Reading replacements in a glutaredoxin minibinder

The target is glutaredoxin from Oleidesulfovibrio: MSLQTVAPGDLDARIEQTAQGIVLFHKELCPHCKNMEKVLAKFGAKNPDVELLAVDSEADPAVMEAYGVERVPSLVIVRGGRAVYTRTGLMNPKELTTLYHSV

The starting minibinder is: MSEELREELYELMSEMMDFLLEEFDDDNYNEEYYRALNEKMRLVMEAEEDENFTEEEFRRLMEEFEEFVRMVRR

Predicted starting complex, target first:
């Protein structure tokens, strides 16, 4: 799956529609966020059933607090329409794969 | 450090990530090389937070990465 941008106000509803997925919290002018996007692109190519979403943390800062995100890049893992795990920081591909399957 | 040097560190990190994703894409890769590249990437991240980081140190990191690339692609 390719990364799809979601407006902050739509994130709750979009997560509820997601059986399994990952939400990237990111911002403009964030090189580590750009690198995390590259890692997610590789992950999505190998995991077509996993929905990949992105939300701009600066468009509505309250969205970060709602999901317990303090910094970007951060990933929120979704299972059965619910956010179930949050990890902050850039991850390499093996770290992401390990994390995703351990949740 | 200068804003220009910080931007060069970001670009170096991006190049390291691109190389990692291209050369270590499957389970049949050299684990020691993978680990060495991740360590180099960690050093770049630490440099981004070091206000005393210098252009001389950056040049060393660039040279080390370039040598690493040549070693992996040999």
């Amino acid at each position: 799956m390719s990364l799809q941008t979601v407006a902050p106000g739509d994130l709750d509803a979009r997560i509820e529609q997601t059986a399994q997925g990952i939400v990237l919290f990111h911002k403009e002018l964030c090189p580590h966020c750009k690198n995390m996007e590259k890692v997610l692109a590789k992950f999505g190519a190998k995991n077509p059933d996993v929905e990949l979403l992105a939300v701009d943390s600066e468009a509505d800062p309250a969205v970060m607090e709602a999901y317990g995100v303090e910094r970007v890049p951060s990933l929120v893992i979704v299972r059965g329409g619910r956010a179930v795990y949050t990890r902050t920081g850039l991850m390499n591909p093996k770290e992401l794969t390990t994390l995703y399957h351990s949740v | 450090m200068s804003e220009e040097l910080r931007e060069e560190l970001y670009e170096l990190m991006s190049e390291m990530m691109d190389f990692l994703l291209e050369e270590f894409d499957d389970d049949n890769y050299n684990e020691e090389y993978y680990r060495a590249l991740n360590e180099k990437m960690r050093l770049v991240m630490e440099a981004e937070e070091d206000e005393n980081f210098t252009e001389e140190e950056f040049r060393r990191l660039m040279e080390e990465f370039e040598e690493f690339v040549r070693m992996v692609r040999r």

Every structure and outcome here comes from a predictive model, with no binding measured.

Problem: In the binder's first helix, Y10 rests against target P31, and M17 against target N35, V39 and L90. What does Y10→Q + M17→E do?

Solution: The variant is predicted to be strongly deleterious, and the model cannot place it reliably. Putting a charge against the nonpolar V39 and L90 is a plausible cause, though the replacements are not separated. The starting design remains the parent sequence.

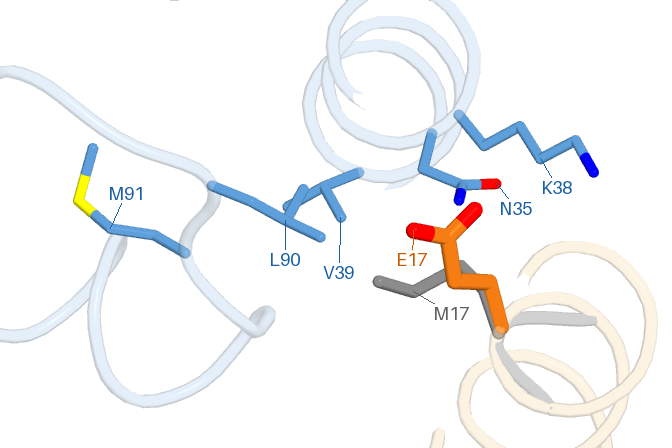
M17→E is overlaid on the earlier pose near target N35, V39 and L90, with the old side chain gray, the new one orange and target residues blue. The close-ups each come from a single predicted structure, whose polar contacts are dashed; only those that persist from model to model count as bonds in the text.

Problem: Binder S14 hydrogen-bonds to target K38, loop residue Y29 touches and hydrogen-bonds to target K94, and E48 in the second helix hydrogen-bonds to target H32. How does S14→N + Y29→T + E48→D fare?

Solution: By the model, it is much less likely to bind. N14 keeps its bond, but T29 loses the target and D48 only grazes H32. The shorter side chains probably lack the reach.

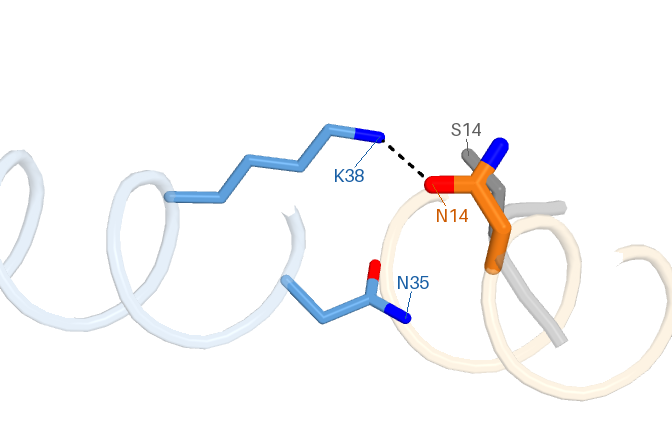
S14→N is shown beside target N35 and K38.

Problem: Binder Y10 touches target P31, while L21, in the first helix, lies against target K38, K42 and P93. What follows from Y10→V + L21→I?

Solution: Affinity is expected to fall. Both keep their partners and I21 adds target V39, but binder L20 leaves target P93. Valine and isoleucine branch near the backbone, which may suit this helix poorly.

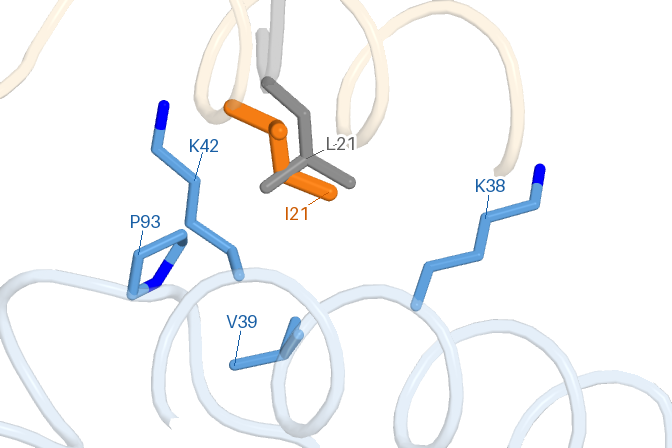
L21→I appears with target K38, V39, K42 and P93.

Problem: At the same binder positions, facing target P31 and the K38, K42 and P93 patch, what about Y10→I + L21→F?

Solution: This pair is predicted to be highly deleterious. The contacts persist and F21 adds target V39, while binder E31 loses its salt bridge to target K94. The ring may be too bulky here, despite touching more.

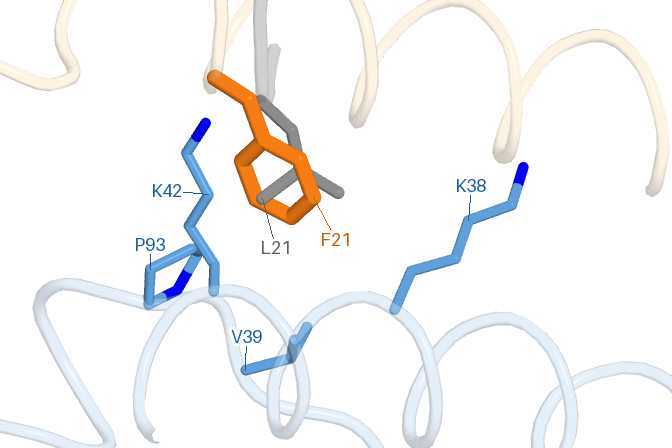
L21→F is drawn among target K38, V39, K42 and P93.

Problem: Binder L20, in the first helix, touches target P93, and Y29 offers its ring and hydroxyl to target K94. What is the effect of L20→I + Y29→F?

Solution: The model makes binding far less likely. Both still touch their partners, but phenylalanine cannot form the hydrogen bond. That loss may contribute, as may isoleucine's weaker preference for helices.

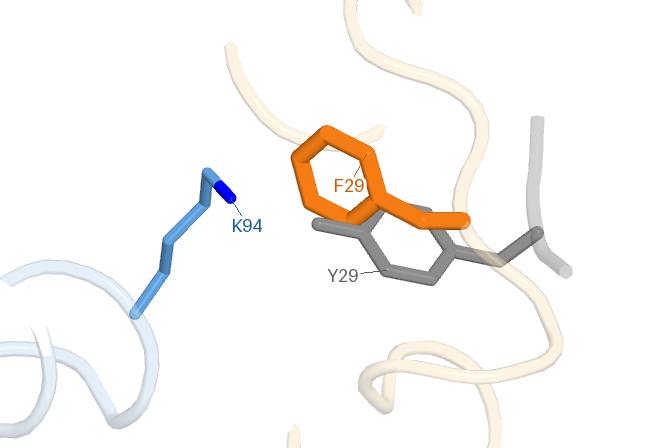
Y29→F is shown with target K94.

Problem: Binder E8 has no regular partner, S14 bonds to target K38, and loop residue D25 forms salt bridges with target K42 and K46. How does E8→L + S14→D + D25→E compare?

Solution: It is expected to reduce affinity. L8 stays off the target, D14 switches to target N35, and E25 only brushes K42. Binder Y29 also leaves target K94, suggesting that the longer acid unsettles the loop.

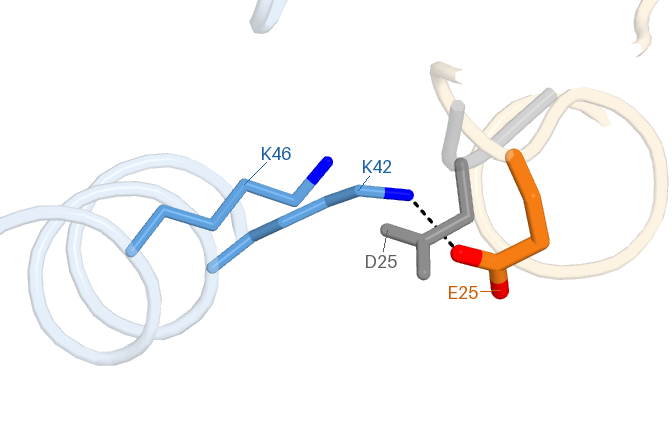
D25→E is shown near target K42 and K46.

Problem: Binder D25 pairs with target K42 and K46. In the second helix, Y34 and N38 hydrogen-bond to target N92, and Y34 also touches target K94. What happens with D25→E + Y34→W + N38→Q?

Solution: A large drop in affinity is predicted. The binder shifts: W34 lies against target N92 and P93, Q38 bonds to target E95, and E25 loses the salt bridges. Longer side chains probably cannot maintain the original hydrogen bonds to N92.

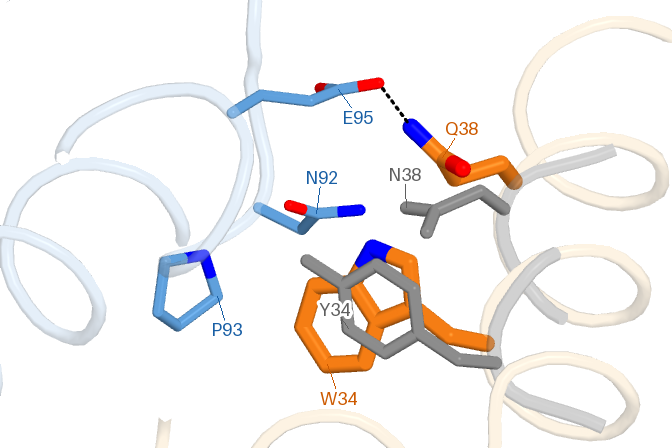
Y34→W + N38→Q is shown with target N92, P93 and E95, the old binder overlaid on the new pose.

Problem: Binder F24, ending the first helix, and E64, in the third, make no lasting target contact, while N38 bonds to target N92. What does F24→D + N38→S + E64→D bring?

Solution: It is predicted to be beneficial and becomes the parent sequence. D24 touches target K42 and P93 and forms salt bridges with target K46 and K94. S38 keeps the N92 bond, and D64 stays clear. An acid among lysines is the likeliest explanation, though it is not tested alone, and it may make up for the bonds that binder Y29 and E31 lose to K94.

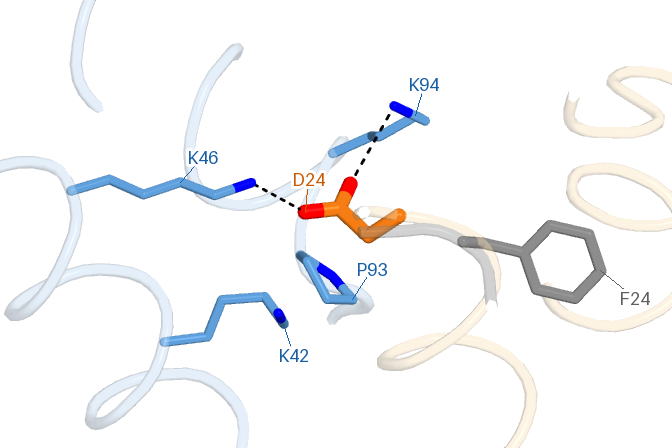
F24→D is drawn with target K42, K46, P93 and K94.

Problem: Binder Y10 now touches target P31 and H32, while E46, in the second helix, has no regular partner. What comes of Y10→N + E46→A?

Solution: The model finds this variant more likely to bind, and both replacements are carried forward. N10 keeps only P31, and A46 stays off the target. Binder D26 gains a salt bridge to target K46 as D25 loses its own to target K42. These contacts do not clearly explain the gain, but position 10 apparently needs no ring.

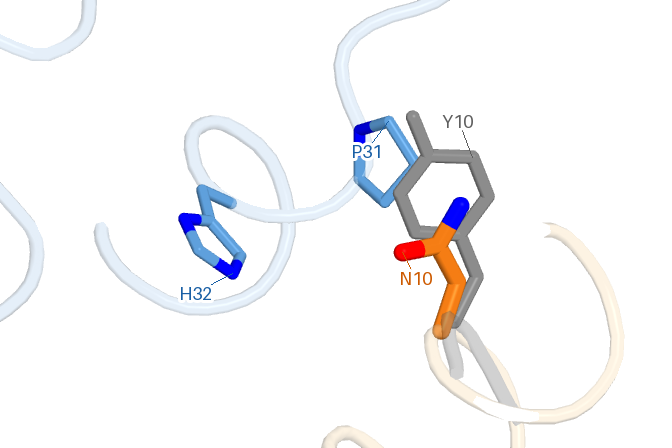
Y10→N appears beside target P31 and H32.

Problem: Binder M17 lies against target N35, V39 and L90, while Y34 touches target N92 and K94 and bonds to the latter's backbone. How does M17→F + Y34→R fare?

Solution: It is expected to reduce affinity sharply. F17 adds target M91, but R34 retains only a contact with K94, without the hydrogen bond. A rigid ring may fit worse than methionine, and arginine brings positive charge beside a lysine.

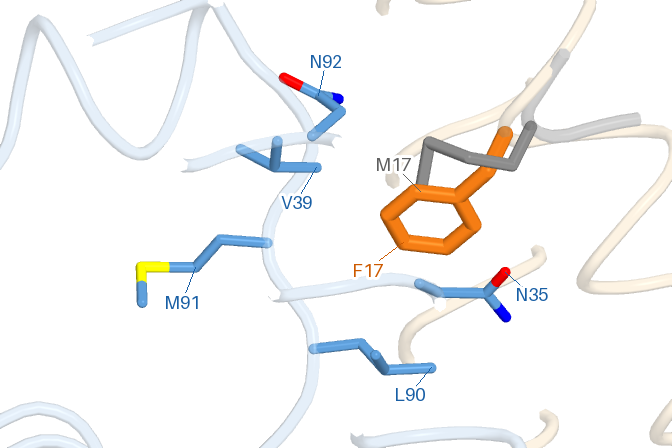
M17→F is shown among target N35, V39, L90, M91 and N92.

Problem: Binder E48 hydrogen-bonds to target H32, and L61, in the third helix, sits off the interface. What does E48→L + L61→M do?

Solution: The prediction is neutral, and the parent sequence stays. L48 hardly reaches H32, and M61 gains no partner. The bond to H32 therefore seems dispensable.

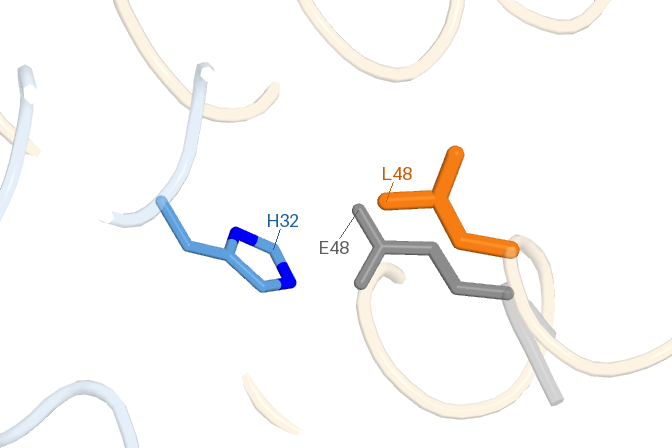
E48→L is shown with target H32.

Problem: Binder M17 spans target N35, V39 and L90. What is the effect of M17→S alone?

Solution: Binding becomes much less likely by the model, which finds no dependable arrangement for the complex. Serine is presumably too short and polar to cover this patch. As a single replacement, it shows directly how much the prediction depends on M17.

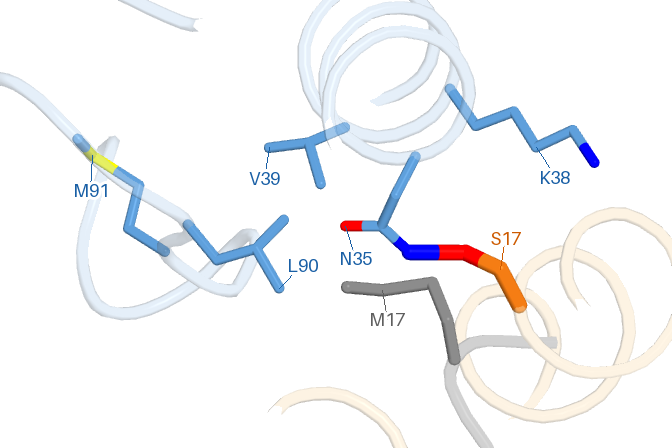
M17→S is drawn near target N35, V39 and L90.

Problem: Binder D26, in the loop, forms a salt bridge with target K46. What follows from D26→E?

Solution: Affinity is expected to stay about level, and D26 is retained. E26 touches K46 without the salt bridge, so that pairing probably contributes little.

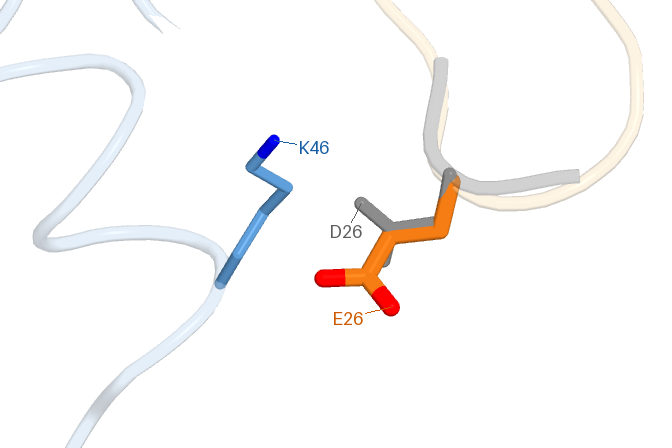
D26→E appears beside target K46.

Problem: Binder D18, in the first helix, pairs with target K38, L20 now touches target N92, and D26 pairs with target K46. What about D18→S + L20→R + D26→W?

Solution: The combination is predicted to be severely deleterious, leaving the binder's placement uncertain. Removing acids and adding arginine probably works against this lysine-rich surface, though no single replacement can be blamed.

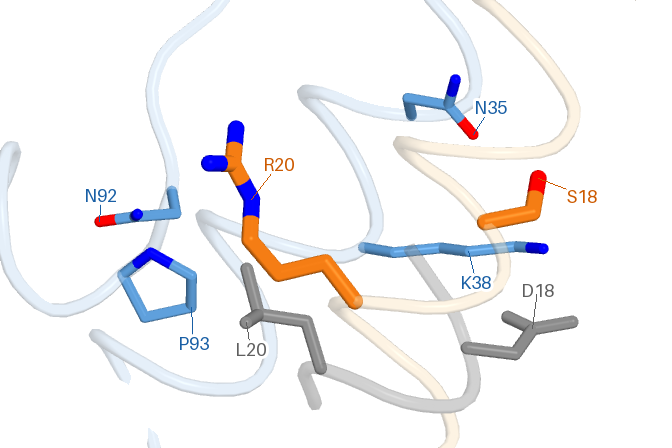
L20→R and D18→S are shown with target N35, K38, N92 and P93.

Problem: Binder E23, late in the first helix, has no lasting contact with the target. What does E23→L do?

Solution: It is expected to enhance affinity and joins the parent sequence. L23 also stays off the target. Nearby, binder D25 regains its salt bridge to target K42, while D26 loses its bridge to target K46 and D24 its backbone bond with K42. The effect seems indirect, perhaps through a steadier helix or less crowding of negative charges.

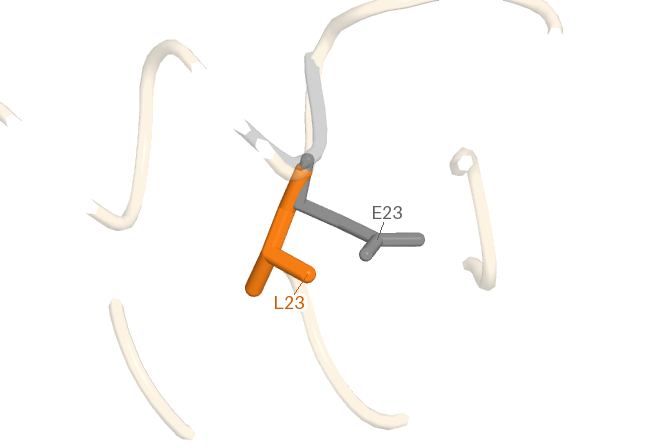
E23→L is shown with no target residue near enough to draw.

Problem: Binder L21 lies against target K38, K42 and P93 and makes a backbone hydrogen bond with K42. How does L21→A fare?

Solution: The model predicts a steep loss of affinity and cannot settle on a binding position. Alanine favors helices, so the likely cause is the missing nonpolar bulk against the proline and the lysines' carbon chains.

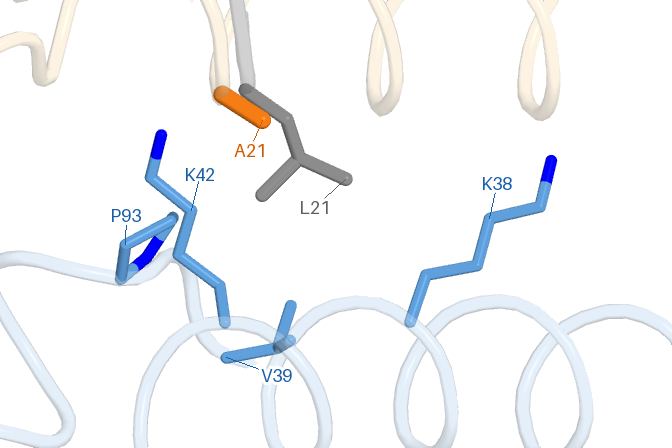
L21→A is drawn among target K38, V39, K42 and P93.

Problem: Binder D26 now only skims target K46. What does D26→E do in this setting?

Solution: It is predicted to be neutral and is not adopted. E26 has no regular partner, consistent with a position at the edge of the interface.

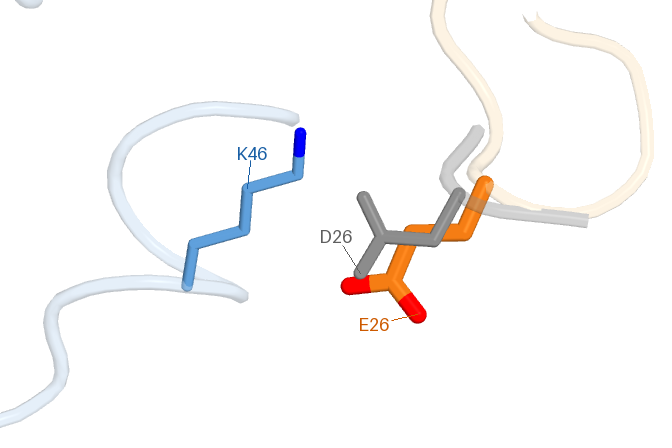
D26→E is shown near target K46.

Problem: Binder M17 covers target N35, V39 and L90, and D25 pairs with target K42. What comes of M17→F + D25→E?

Solution: This variant is far less likely to bind, by the model. F17 adds target N92 and E25 keeps the salt bridge, but binder L21 loses its backbone bond with K42. The contacts explain little, though each replacement has appeared only in unfavorable variants, hinting at a poor fit.

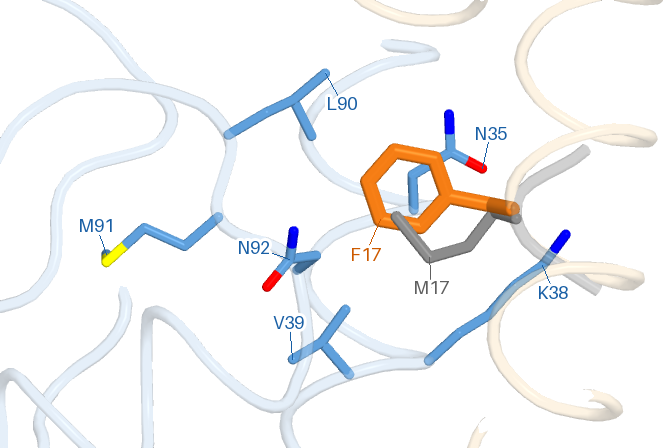
M17→F appears with target N35, V39, L90 and N92.

Problem: Binder L20 rests against target N92. What is the effect of L20→M?

Solution: Little change in affinity is expected, and leucine stays. M20 keeps the contact, suggesting that either nonpolar side chain serves here.

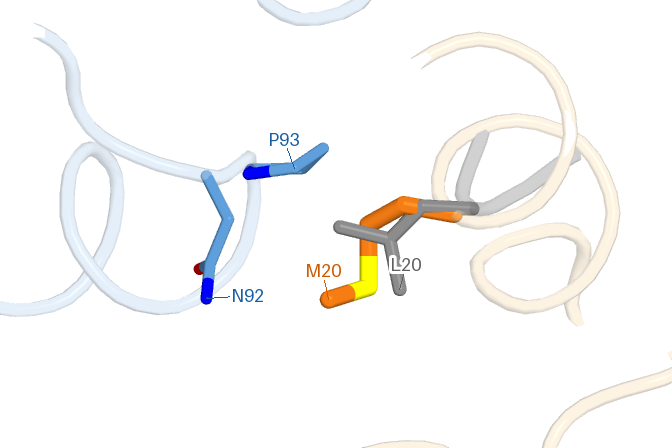
L20→M is shown beside target N92 and P93.

The best design carries Y10→N + E23→L + F24→D + N38→S + E46→A + E64→D. It is predicted to be much more likely to bind than the start, with a confidently modelled interface: MSEELREELNELMSEMMDFLLELDDDDNYNEEYYRALSEKMRLVMAAEEDENFTEEEFRRLMEDFEEFVRMVRR

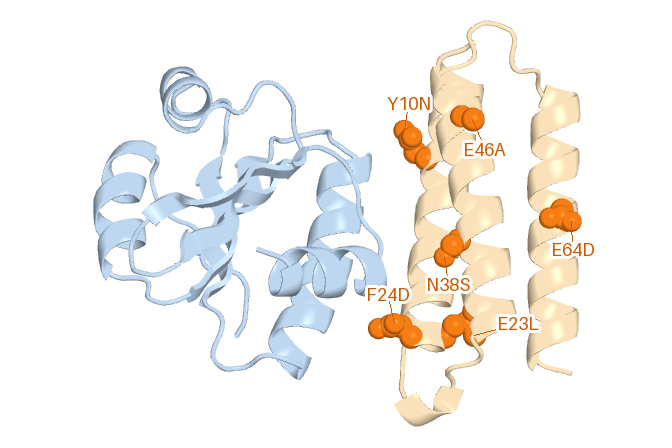
The final complex shows the target in pale blue and the binder in pale orange, with side chains that differ from the start as orange spheres.

The predictions favor a nonpolar center on the binder's first helix: M17 against target N35, V39 and L90, and L21 against target K38, K42 and P93. Shrinking either is highly unfavorable, and variants with rings there also fare poorly. Position 20 accepts leucine or methionine, and leucine is preferred to glutamate at 23.

Around that center, the model favors acids facing the target's lysines: D18 at K38, D24 at K46 and K94, and D25 at K42. Binder Y29 and Y34 lie against target K94, while Y34 and S38 hydrogen-bond to target N92, and S14 to target K38. Positions 26 and 48 appear more forgiving. The predictions argue against lengthening D25, replacing those tyrosines or adding positive charge near the lysines, although that evidence comes from combined replacements.